Designing a small binder for a jacalin-type lectin domain

The edge of a β-sheet poses a double chemical problem. Its backbone offers hydrogen bonds to a partner that lines up in register, while the side chains around it, here a mix of oily, aromatic and charged groups, each need a suitable neighbor. Our target is a jacalin-type lectin domain-containing protein from Solanaceae, and the binder is a 63-residue miniprotein.

Target sequence: MNMVKVGPAGGSGGTIWDEKGRDQVAGIVVTYNEYAVHALQFLFYENGNLVLSNKHGDHRCENFRAVLFDYSSEFITSISGCFRTSYDFTKLKCISFGTNKGSYGPFGSTATSNVDTDFNFQLGNHRLFGGFHGSKTEYGVESIGIYVKPIMKDPQVKDEKDLLPPTYEDQLESSWT

Starting binder: MRKRRRLKLAKQLIELLIKQFKEESGEDVEYNVIIESKGFEIDVFLFVFIGGSIKIVHIQQIL

Co-folded model of the target and the binder:
Amino acid sequence: MNMVKVGPAGGSGGTIWDEKGRDQVAGIVVTYNEYAVHALQFLFYENGNLVLSNKHGDHRCENFRAVLFDYSSEFITSISGCFRTSYDFTKLKCISFGTNKGSYGPFGSTATSNVDTDFNFQLGNHRLFGGFHGSKTEYGVESIGIYVKPIMKDPQVKDEKDLLPPTYEDQLESSWT
Amino acid sequence: MRKRRRLKLAKQLIELLIKQFKEESGEDVEYNVIIESKGFEIDVFLFVFIGGSIKIVHIQQIL
């Protein structure tokens, strides 16, 4: 399956990172302060396990926000935010995530400036998310983008089950909560 | 039932984050968790103590 690389939005020149094909996103950890988003880290469901990605960005902040998705029924429908460019530096100022269940954010700075550049990746009401990519500098997240799965119109699909993720059956122990 | 699954996810993230904080600092890590449930939202606050520092992780979930 060929995915479409969307973006990145933001700047260029920093260190590139890539999470192509990691599409079962269970959460996002955002490190930020009142001025910018300094790092993003992703929680993926892979091979029956939850796995934290590498931390993408600057390691110096002490405040973290995380969003957790019920990945069996919740999927990303939009990613939006803005970048600020000062002289030679572009950094992610704020970021928000939309899902079929609601919205999370904005995380980061909400102060406005005439040097800010908005971005908005809309995936719609289908499970099309295919991964993240971006870049970082010593100042934090420099750029962010996504991978999007193609919308299937292929007559080779035999039934609708071939388009859905596998059903997961978990035995939940009621006593742990 | 949705709340139980959400709290399991939050616990798993916390375990992964605590492991990461230990590896990054090279120190033992102490932490406390506060859970608030209101309407269709669960908020989990993780307070992490490493040496003299406090890291705060606010985890948000929509039911």
């Amino acid at each position: 399956m060929n995915m479409v690389k969307v973006g990145p939005a933001g700047g260029s020149g920093g260190t590139i990172w890539d999470e192509k094909g990691r599409d079962q996103v269970a959460g996002i950890v955002v490190t930020y302060n009142e001025y910018a988003v300094h790092a993003l880290q992703f929680l993926f469901y892979e091979n029956g396990n939850l796995v934290l990605s590498n931390k993408h960005g600057d390691h110096r902040c002490e405040n973290f926000r995380a969003v957790l998705f019920d990945y069996s029924s919740e999927f990303i429908t939009s990613i939006s935010g803005c970048f600020r460019t000062s002289y030679d530096f572009t950094k992610l100022k704020c970021i928000s995530f939309g899902t079929n269940k609601g919205s999370y954010g904005p995380f980061g700075s909400t102060a406005t400036s005439n040097v800010d550049t908005d971005f908005n990746f809309q995936l719609g009401n289908h499970r099309l998310f295919g991964g993240f990519h971006g870049s970082k500098t010593e100042y934090g997240v420099e750029s962010i983008g996504i991978y999007v799965k193609p919308i299937m119109k292929d007559p080779q699909v035999k039934d609708e089950k071939d388009l859905l993720p596998p059903t997961y059956e978990d035995q939940l122990e009621s006593s742990w909560t | 039932m949705r709340k139980r699954r959400r709290l399991k996810l939050a616990k798993q993230l916390i375990e992964l984050l605590i492991k990461q904080f230990k590896e990054e600092s090279g120190e033992d890590v102490e932490y406390n968790v506060i859970i608030e449930s209101k309407g269709f939202e669960i908020d989990v606050f993780l307070f992490v103590f490493i040496g003299g520092s406090i890291k705060i992780v606010h985890i948000q979930q929509i039911l």

At the start, the binder's third strand pairs with the target's backbone from Glu62 to Leu68, and its first helix lies across target Leu43, Leu50, Leu52 and Phe64. Each design edits the best binder so far, called the parent sequence, and is compared with it. Every structure and verdict below is computed by a model, and none comes from the bench.

What happens with Arg6→Leu and Gln12→Lys, both in the helix?

Prediction: Affinity is about unchanged, and the parent sequence stays. Leu6 still rests on target Asp70 and removes a positive charge near target Lys101, while Lys12 lies against target Leu50 as glutamine did. Elsewhere, binder Ile35 reaches target Trp176 and binder Ile62 loses its backbone hydrogen bond to target Tyr104. These small changes may cancel.

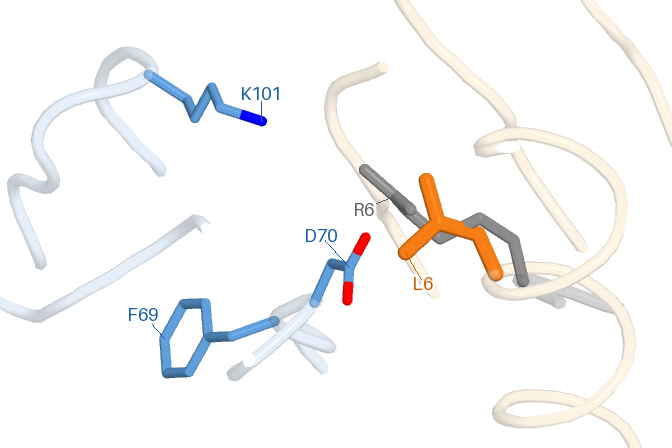
Arg6→Leu beside target Phe69, Asp70 and Lys101, with the old side chain gray, the new one orange and target residues blue. The close-ups each come from a single predicted structure, whose polar contacts are dashed; only those that persist from model to model count as bonds in the text.

How does the helix take Lys8→Asn and Gln20→Leu?

Prediction: Affinity is much lower. Asn8 keeps the contact with target Trp176, but leucine cannot make Gln20's hydrogen bond to target Gln41 and only grazes it. Binder Ile56 also loses its backbone bond to target Glu62. The missing polar links are a plausible cause, though neither edit is tested alone.

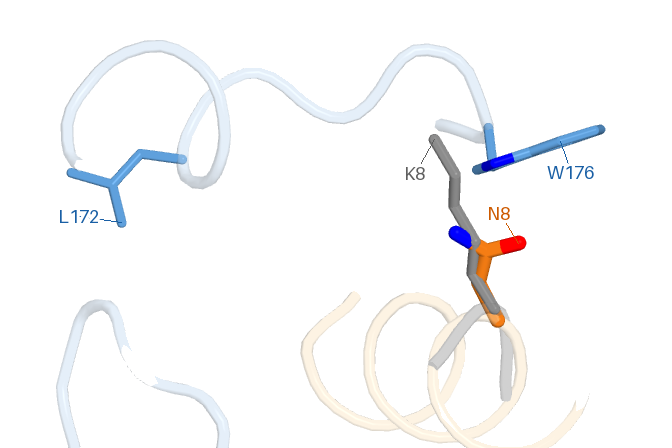
Lys8→Asn with target Leu172 and Trp176.

What about Ile56→Thr and Ile62→Leu, at either end of the pairing strand?

Prediction: The pair gives higher affinity and becomes the parent sequence. Thr56 keeps the backbone bonds to target Glu62 and Phe64 and adds a hydrogen bond to target Asn63, a polar neighbor that suits a hydroxyl. Leu62 holds on to target Gly102 and Tyr104 and also reaches target Lys101. Either gain could contribute.

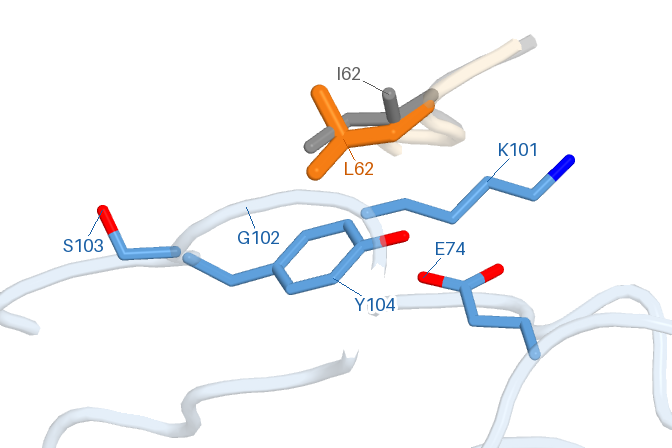
Ile62→Leu among target Glu74, Lys101, Gly102, Ser103 and Tyr104.

Do Arg2→Ile in the helix and Ser53→Arg in the third strand make a difference?

Prediction: Affinity holds roughly level, so the edits are not kept. Neither position touches the target consistently, before or after, which probably explains the indifference. Binder Lys55 gains some packing against target Glu62, to little apparent effect.

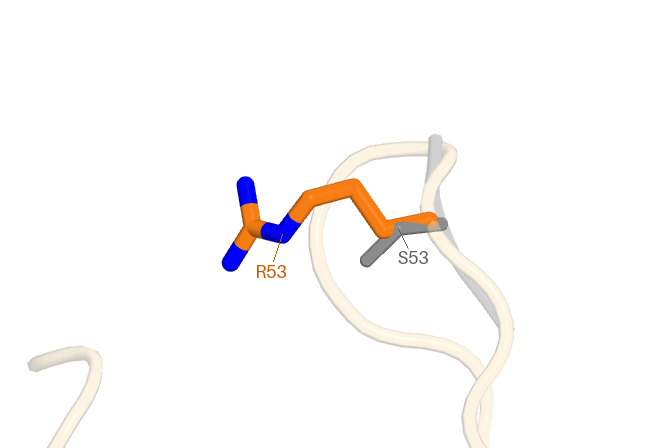
Ser53→Arg, with no target residue near enough to draw.

Where do Leu9→Thr in the helix and Ile54→Arg in the third strand lead?

Prediction: Affinity is higher, and both edits join Thr56 and Leu62 in the parent sequence. The smaller Thr9 keeps target Leu68 but gives up target Leu50, and Arg54, like isoleucine, only brushes target Glu62. Binder Arg6 gains a hydrogen bond to the backbone of target Leu68, while binder Thr56 loses its bond to target Asn63. The helix may seat better, but the contacts do not clearly explain the gain.

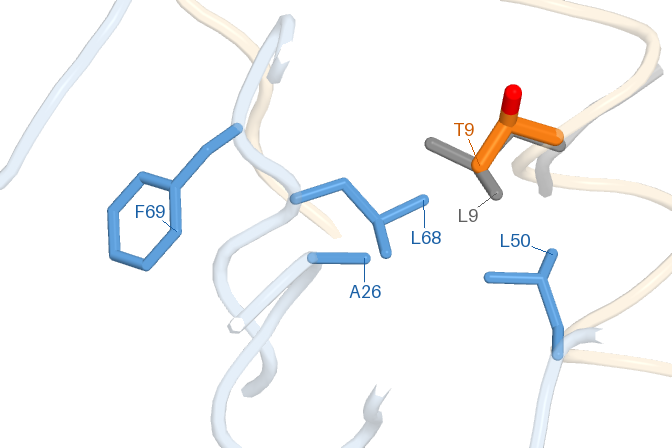
Leu9→Thr near target Ala26, Leu50, Leu68 and Phe69.

What follows from Lys8→Arg in the helix and His58→Phe in mid-strand?

Prediction: Lower affinity results. Lys8 hardly meets the target in this parent sequence, whereas Arg8 forms a salt bridge with target Glu169 and contacts target Leu172. Phe58 keeps the backbone pairing and still lies against target Arg65, but its ring cannot hydrogen bond as histidine does. Binder Gln60 loses its bond to that arginine too, and these losses seem to outweigh the new salt bridge.

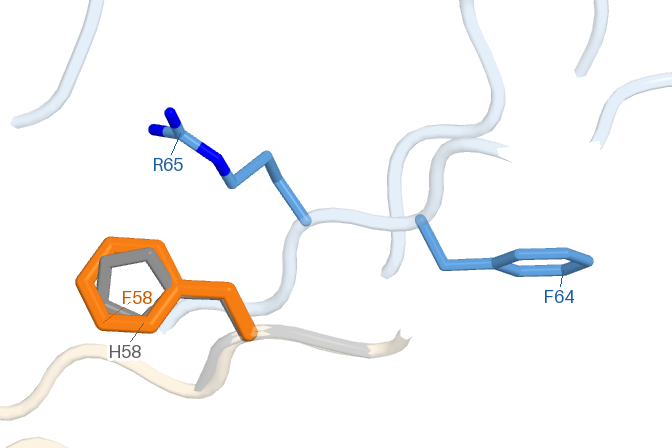
His58→Phe with target Phe64 and Arg65.

How do Leu17→Pro in the helix and Gln60→Glu in the strand fare?

Prediction: Affinity is far lower, and the model cannot place the binder with confidence. In the parent sequence, Leu17 covers target Leu52, and Gln60 hydrogen bonds to target Arg65 and leans on target Tyr104. Proline could disrupt the helix, and glutamate changes the strand's charge, but there are no reliable new contacts to interpret.

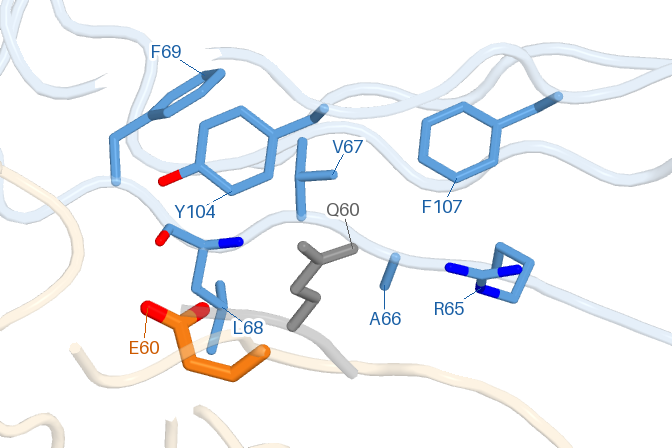
Gln60→Glu laid onto the parent sequence's pose, near target Arg65, Val67, Tyr104 and Phe107.

What do aromatic rings do in Arg54→Tyr and, at the binder's C-terminus, Leu63→Phe?

Prediction: Affinity ends up much lower. Like the residues they replace, Tyr54 only skims target Glu62 and Phe63 only skims target Lys101. Binder Thr56 regains target Asn63, but binder Arg6 loses its bond to the backbone of target Leu68, and binder Leu62 leaves target Lys101. These indirect changes hardly account for so large a drop.

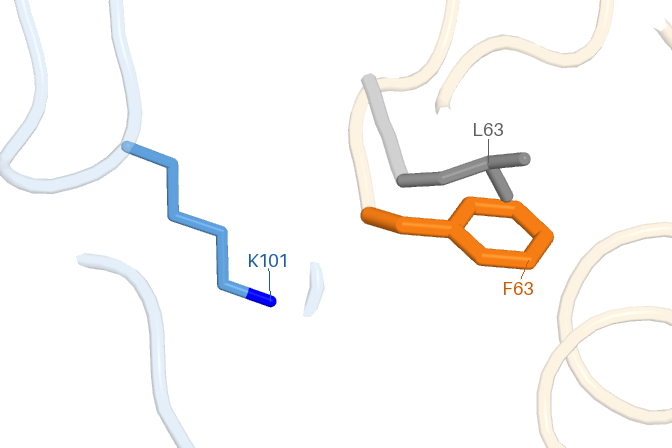
Leu63→Phe beside target Lys101.

What is the effect of Lys11→Arg and Phe21→Asp in the helix?

Prediction: Affinity is far lower. Arg11 loses lysine's contact with target Trp176, and Asp21 loses phenylalanine's contact with target Phe64. The binder shifts, bringing its Lys55 close to the target's own Lys55 and drawing its Leu13 off target Leu68. A small, charged aspartate is a poor partner for an aromatic ring and may well contribute.

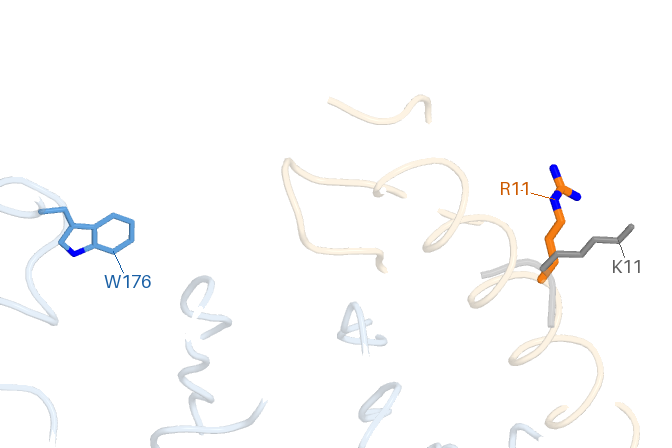
Lys11→Arg with target Trp176.

How do Arg6→Tyr and Leu7→Phe play out early in the helix?

Prediction: This design has lower affinity. Tyr6 rests against target Leu68, giving up arginine's hydrogen bond to that backbone and its contact with target Asp70. Phe7 meets target Thr177, where leucine only grazed target Trp176. The new packing apparently fails to replace what this parent sequence gets from Arg6.

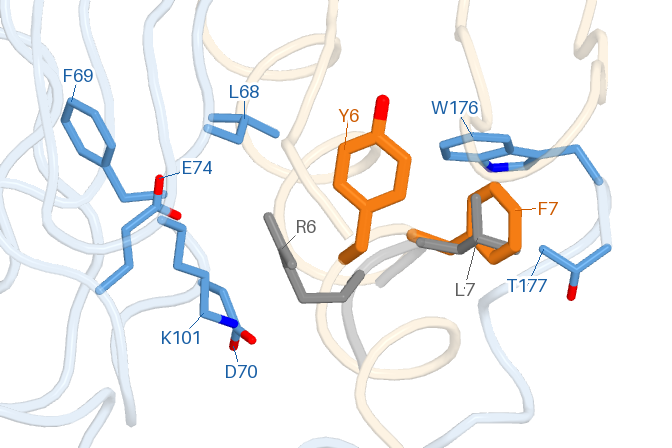
Arg6→Tyr and Leu7→Phe near target Leu68, Asp70, Lys101, Trp176 and Thr177.

What comes of Ile35→Met in the first strand and Gln60→Tyr in the third?

Prediction: Affinity is much lower. Met35 loses isoleucine's contact with target Trp176. Tyr60 keeps the backbone pairing and spreads over target Arg65, Val67 and Phe107, but gives up the hydrogen bond to Arg65 and the contact with target Tyr104. Binder Leu62 also loses its backbone bond to Tyr104, and binder Leu13 leaves target Leu68, so the ring may be displacing more than it adds.

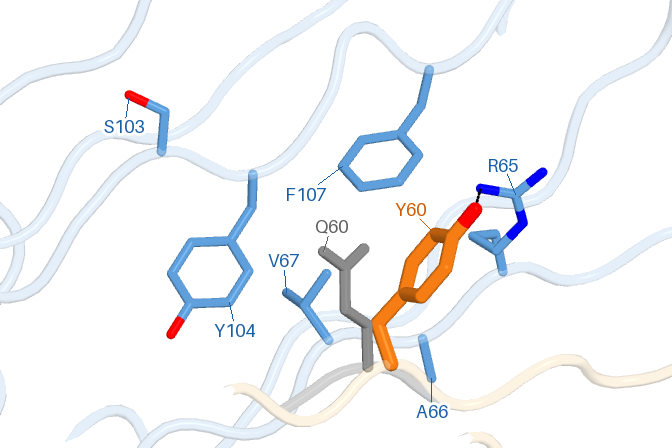
Gln60→Tyr among target Arg65, Val67, Tyr104 and Phe107.

What if the helix carries Arg6→Asn and Leu13→Gln?

Prediction: Far lower affinity follows, with no dependable binding arrangement. In the parent sequence, Leu13 sits between target Leu43 and Leu68, an oily spot with little to offer glutamine's amide. Asparagine may also be too short to bond to the backbone of target Leu68 as Arg6 does. Both explanations are inferred from the old contacts alone.

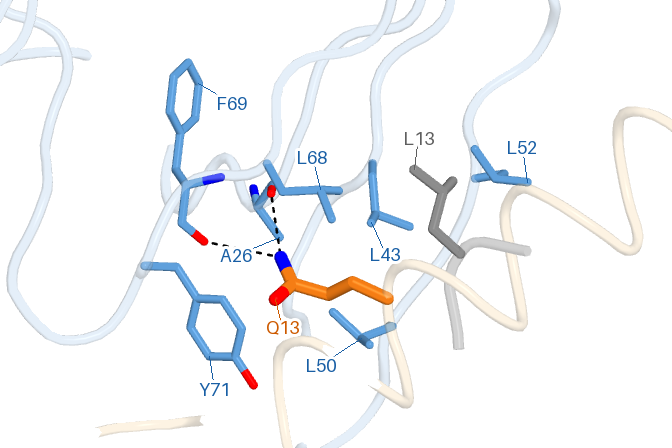
Leu13→Gln near target Leu43, Leu50, Leu52 and Leu68.

And with Leu13→Pro and Glu24→Asp, also in the helix?

Prediction: Affinity is lower. Pro13 stays against target Leu43 and Leu68 and adds target Leu50, while Asp24 preserves the salt bridge to target Lys55. Binder Thr9 slips off target Leu68. Proline may strain the helix, but the milder loss than in the Gln13 design fits a spot that prefers nonpolar groups.

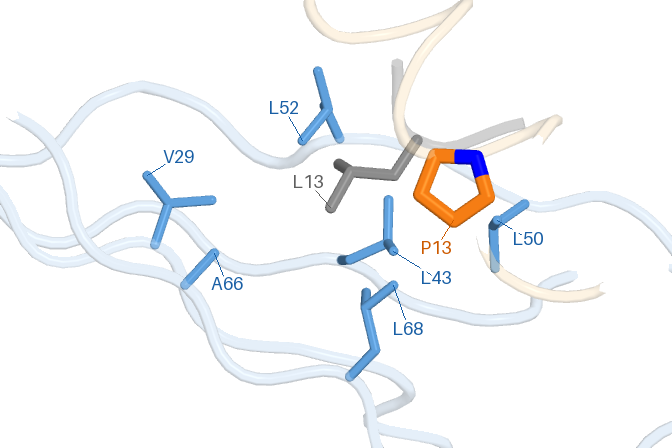
Leu13→Pro among target Val29, Leu43, Leu50 and Leu68.

How does the interface respond to Phe21→Val in the helix and Gln61→Ile in the strand?

Prediction: Affinity drops to a much lower level. Val21 still touches target Phe64, and Ile61 still touches target Leu68, but the binder moves. Its Arg6 leaves target Leu68 and Asp70 for a salt bridge with target Glu74. Valine may be too small to hold the helix where phenylalanine does.

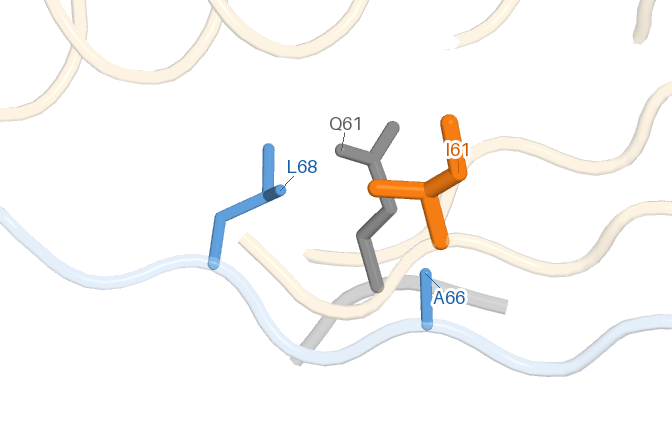
Gln61→Ile by target Ala66 and Leu68, with the old binder laid onto the new pose.

What do Val57→Gly and Gln60→Trp do to the pairing strand?

Prediction: They leave affinity far lower. Glycine gives up nearly all of valine's contact with target Phe64 and generally makes strands less stable. Trp60 keeps the backbone pairing and target Tyr104, but not the hydrogen bond to target Arg65. The helix is affected too, as binder Glu24 loses its salt bridge to target Lys55 and binder Leu13 leaves target Leu68.

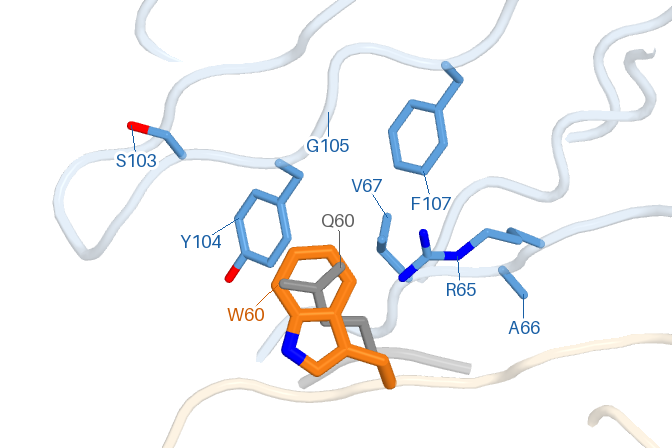
Gln60→Trp among target Arg65, Val67, Tyr104 and Phe107.

What about charges at the strand's end, with Gln61→Glu and Leu62→Lys?

Prediction: Affinity is much lower. Glu61 stays against target Leu68, placing a charge beside an oily group. Lys62 bonds to the backbone of target Ser103 and still touches target Tyr104, but loses the backbone bond to that tyrosine and the packing on target Lys101 and Gly102. Binder Arg6 and Leu13 both let go of target Leu68. This corner seems to prefer uncharged residues.

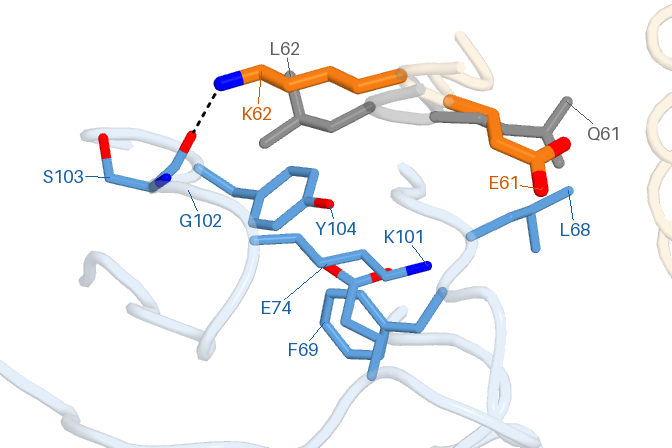
Leu62→Lys and Gln61→Glu near target Leu68, Lys101, Gly102, Ser103 and Tyr104.

Where do Lys11→Ala and Leu17→Asn leave the helix?

Prediction: Affinity is far lower, and the binder's placement becomes uncertain. Alanine lacks the long chain that Lys11 lays on target Trp176, and polar asparagine is an unlikely substitute for Leu17 against target Leu52. Both designs that replace Leu17 lose a reliable placement, which suggests it matters, though each carries another edit.

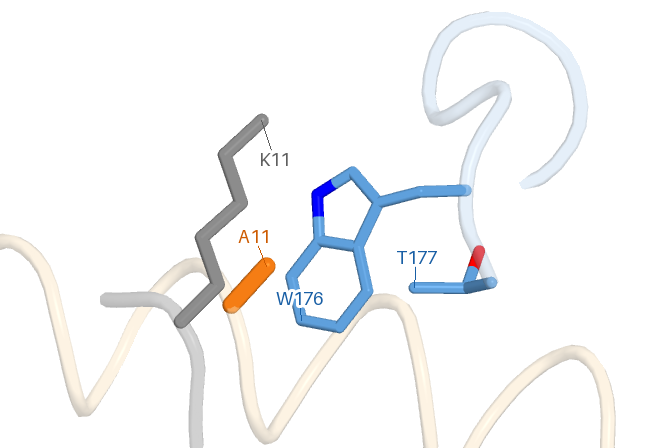
Lys11→Ala laid onto the parent sequence's pose, beside target Trp176 and Thr177.

How does the strand handle the larger side chains of Thr56→His and Val57→Leu?

Prediction: The result is much lower affinity. His56 retains the backbone bonds to target Glu62 and Phe64, and Leu57 touches target Arg65 as well as Phe64. However, binder Gln60 loses its bond to target Arg65, and binder Arg6 its bond to target Leu68. Threonine and valine branch close to the backbone, which favors strands, so replacing both may compromise the strand's shape.

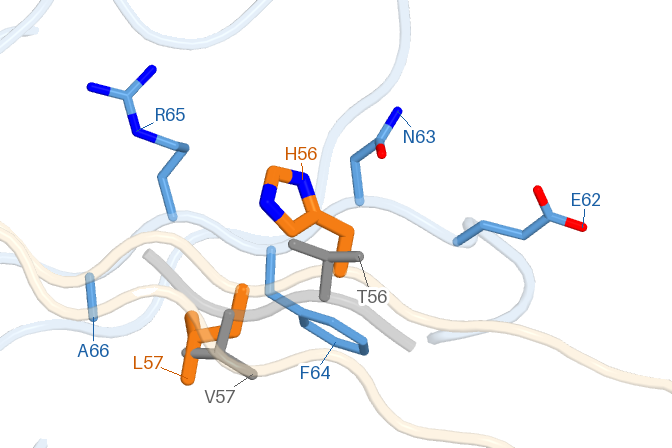
Thr56→His and Val57→Leu along target Glu62 to Ala66.

What happens when Phe21→Val in the helix is paired with Arg54→Ile in the strand?

Prediction: Affinity is far lower. Val21 no longer holds target Phe64, and Ile54 loses arginine's faint touch on target Glu62. Binder Lys55 and Thr56 lose their packing and backbone bond, respectively, with target Phe64, and binder Arg6 loses its bond to target Leu68. Isoleucine occupied position 54 in earlier parent sequences, so the missing ring looks the likelier cause.

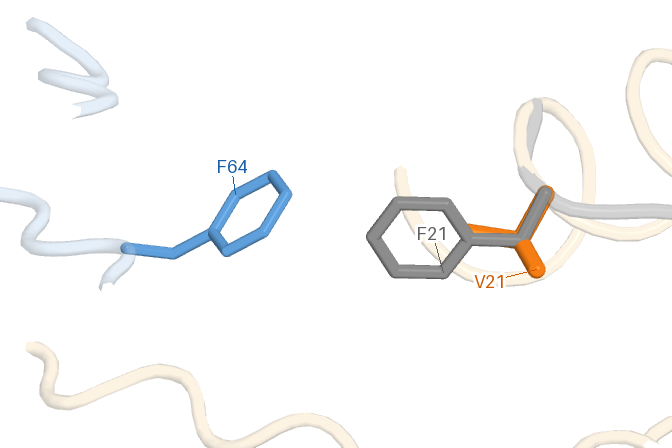
Phe21→Val beside target Phe64.

The best design overall carries Leu9→Thr, Ile54→Arg, Ile56→Thr and Ile62→Leu. Its predicted affinity is far higher than that of the starting binder, and its interface is modelled with confidence.

Final binder: MRKRRRLKTAKQLIELLIKQFKEESGEDVEYNVIIESKGFEIDVFLFVFIGGSRKTVHIQQLL

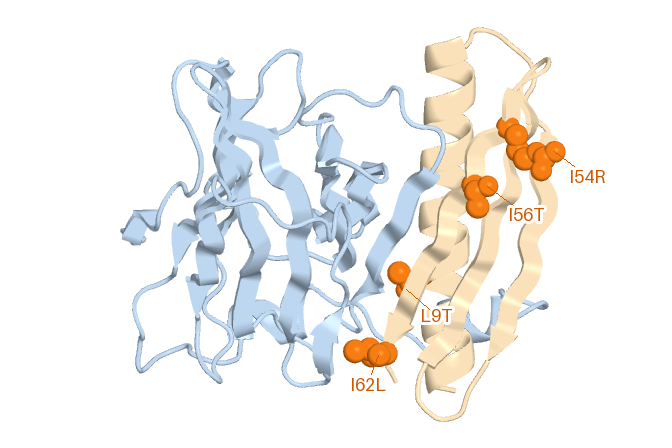
The final complex, with the target pale blue, the binder pale orange and side chains that differ from the start as orange spheres.

What does this target want? Because the edits come in pairs, preferences at single positions remain inferences. The predictions favor a binder strand whose positions 56, 58 and 60 pair with the backbone of target Glu62, Phe64, Ala66 and Leu68. Along it, they favor compact, branched Thr56 and Val57, hydrogen-bonding His58 and Gln60 for target Arg65, nonpolar Ile59 and neutral Gln61 against target Leu68, and Leu62 beside target Tyr104.

On the helix, they favor Leu13, Leu16 and Leu17 over the target's leucine patch, and a large aromatic at position 21 against target Phe64. Around that core, binder Arg5, Gln20 and Glu24 supply polar partners for target Asp70, Gln41 and Lys55, respectively. Binder Arg6 bonds to the backbone of target Leu68, and binder Lys11 and Ile35 rest on target Trp176.

The predictions disfavor polar residues or proline at binder positions 13 and 17, a smaller side chain at 21, bulky rings at 58 or 60, and charges at 60 through 62. New contacts tend not to pay when they come at the cost of the hydrogen bonds to target Arg65 or the packing around target Phe64 and Leu68.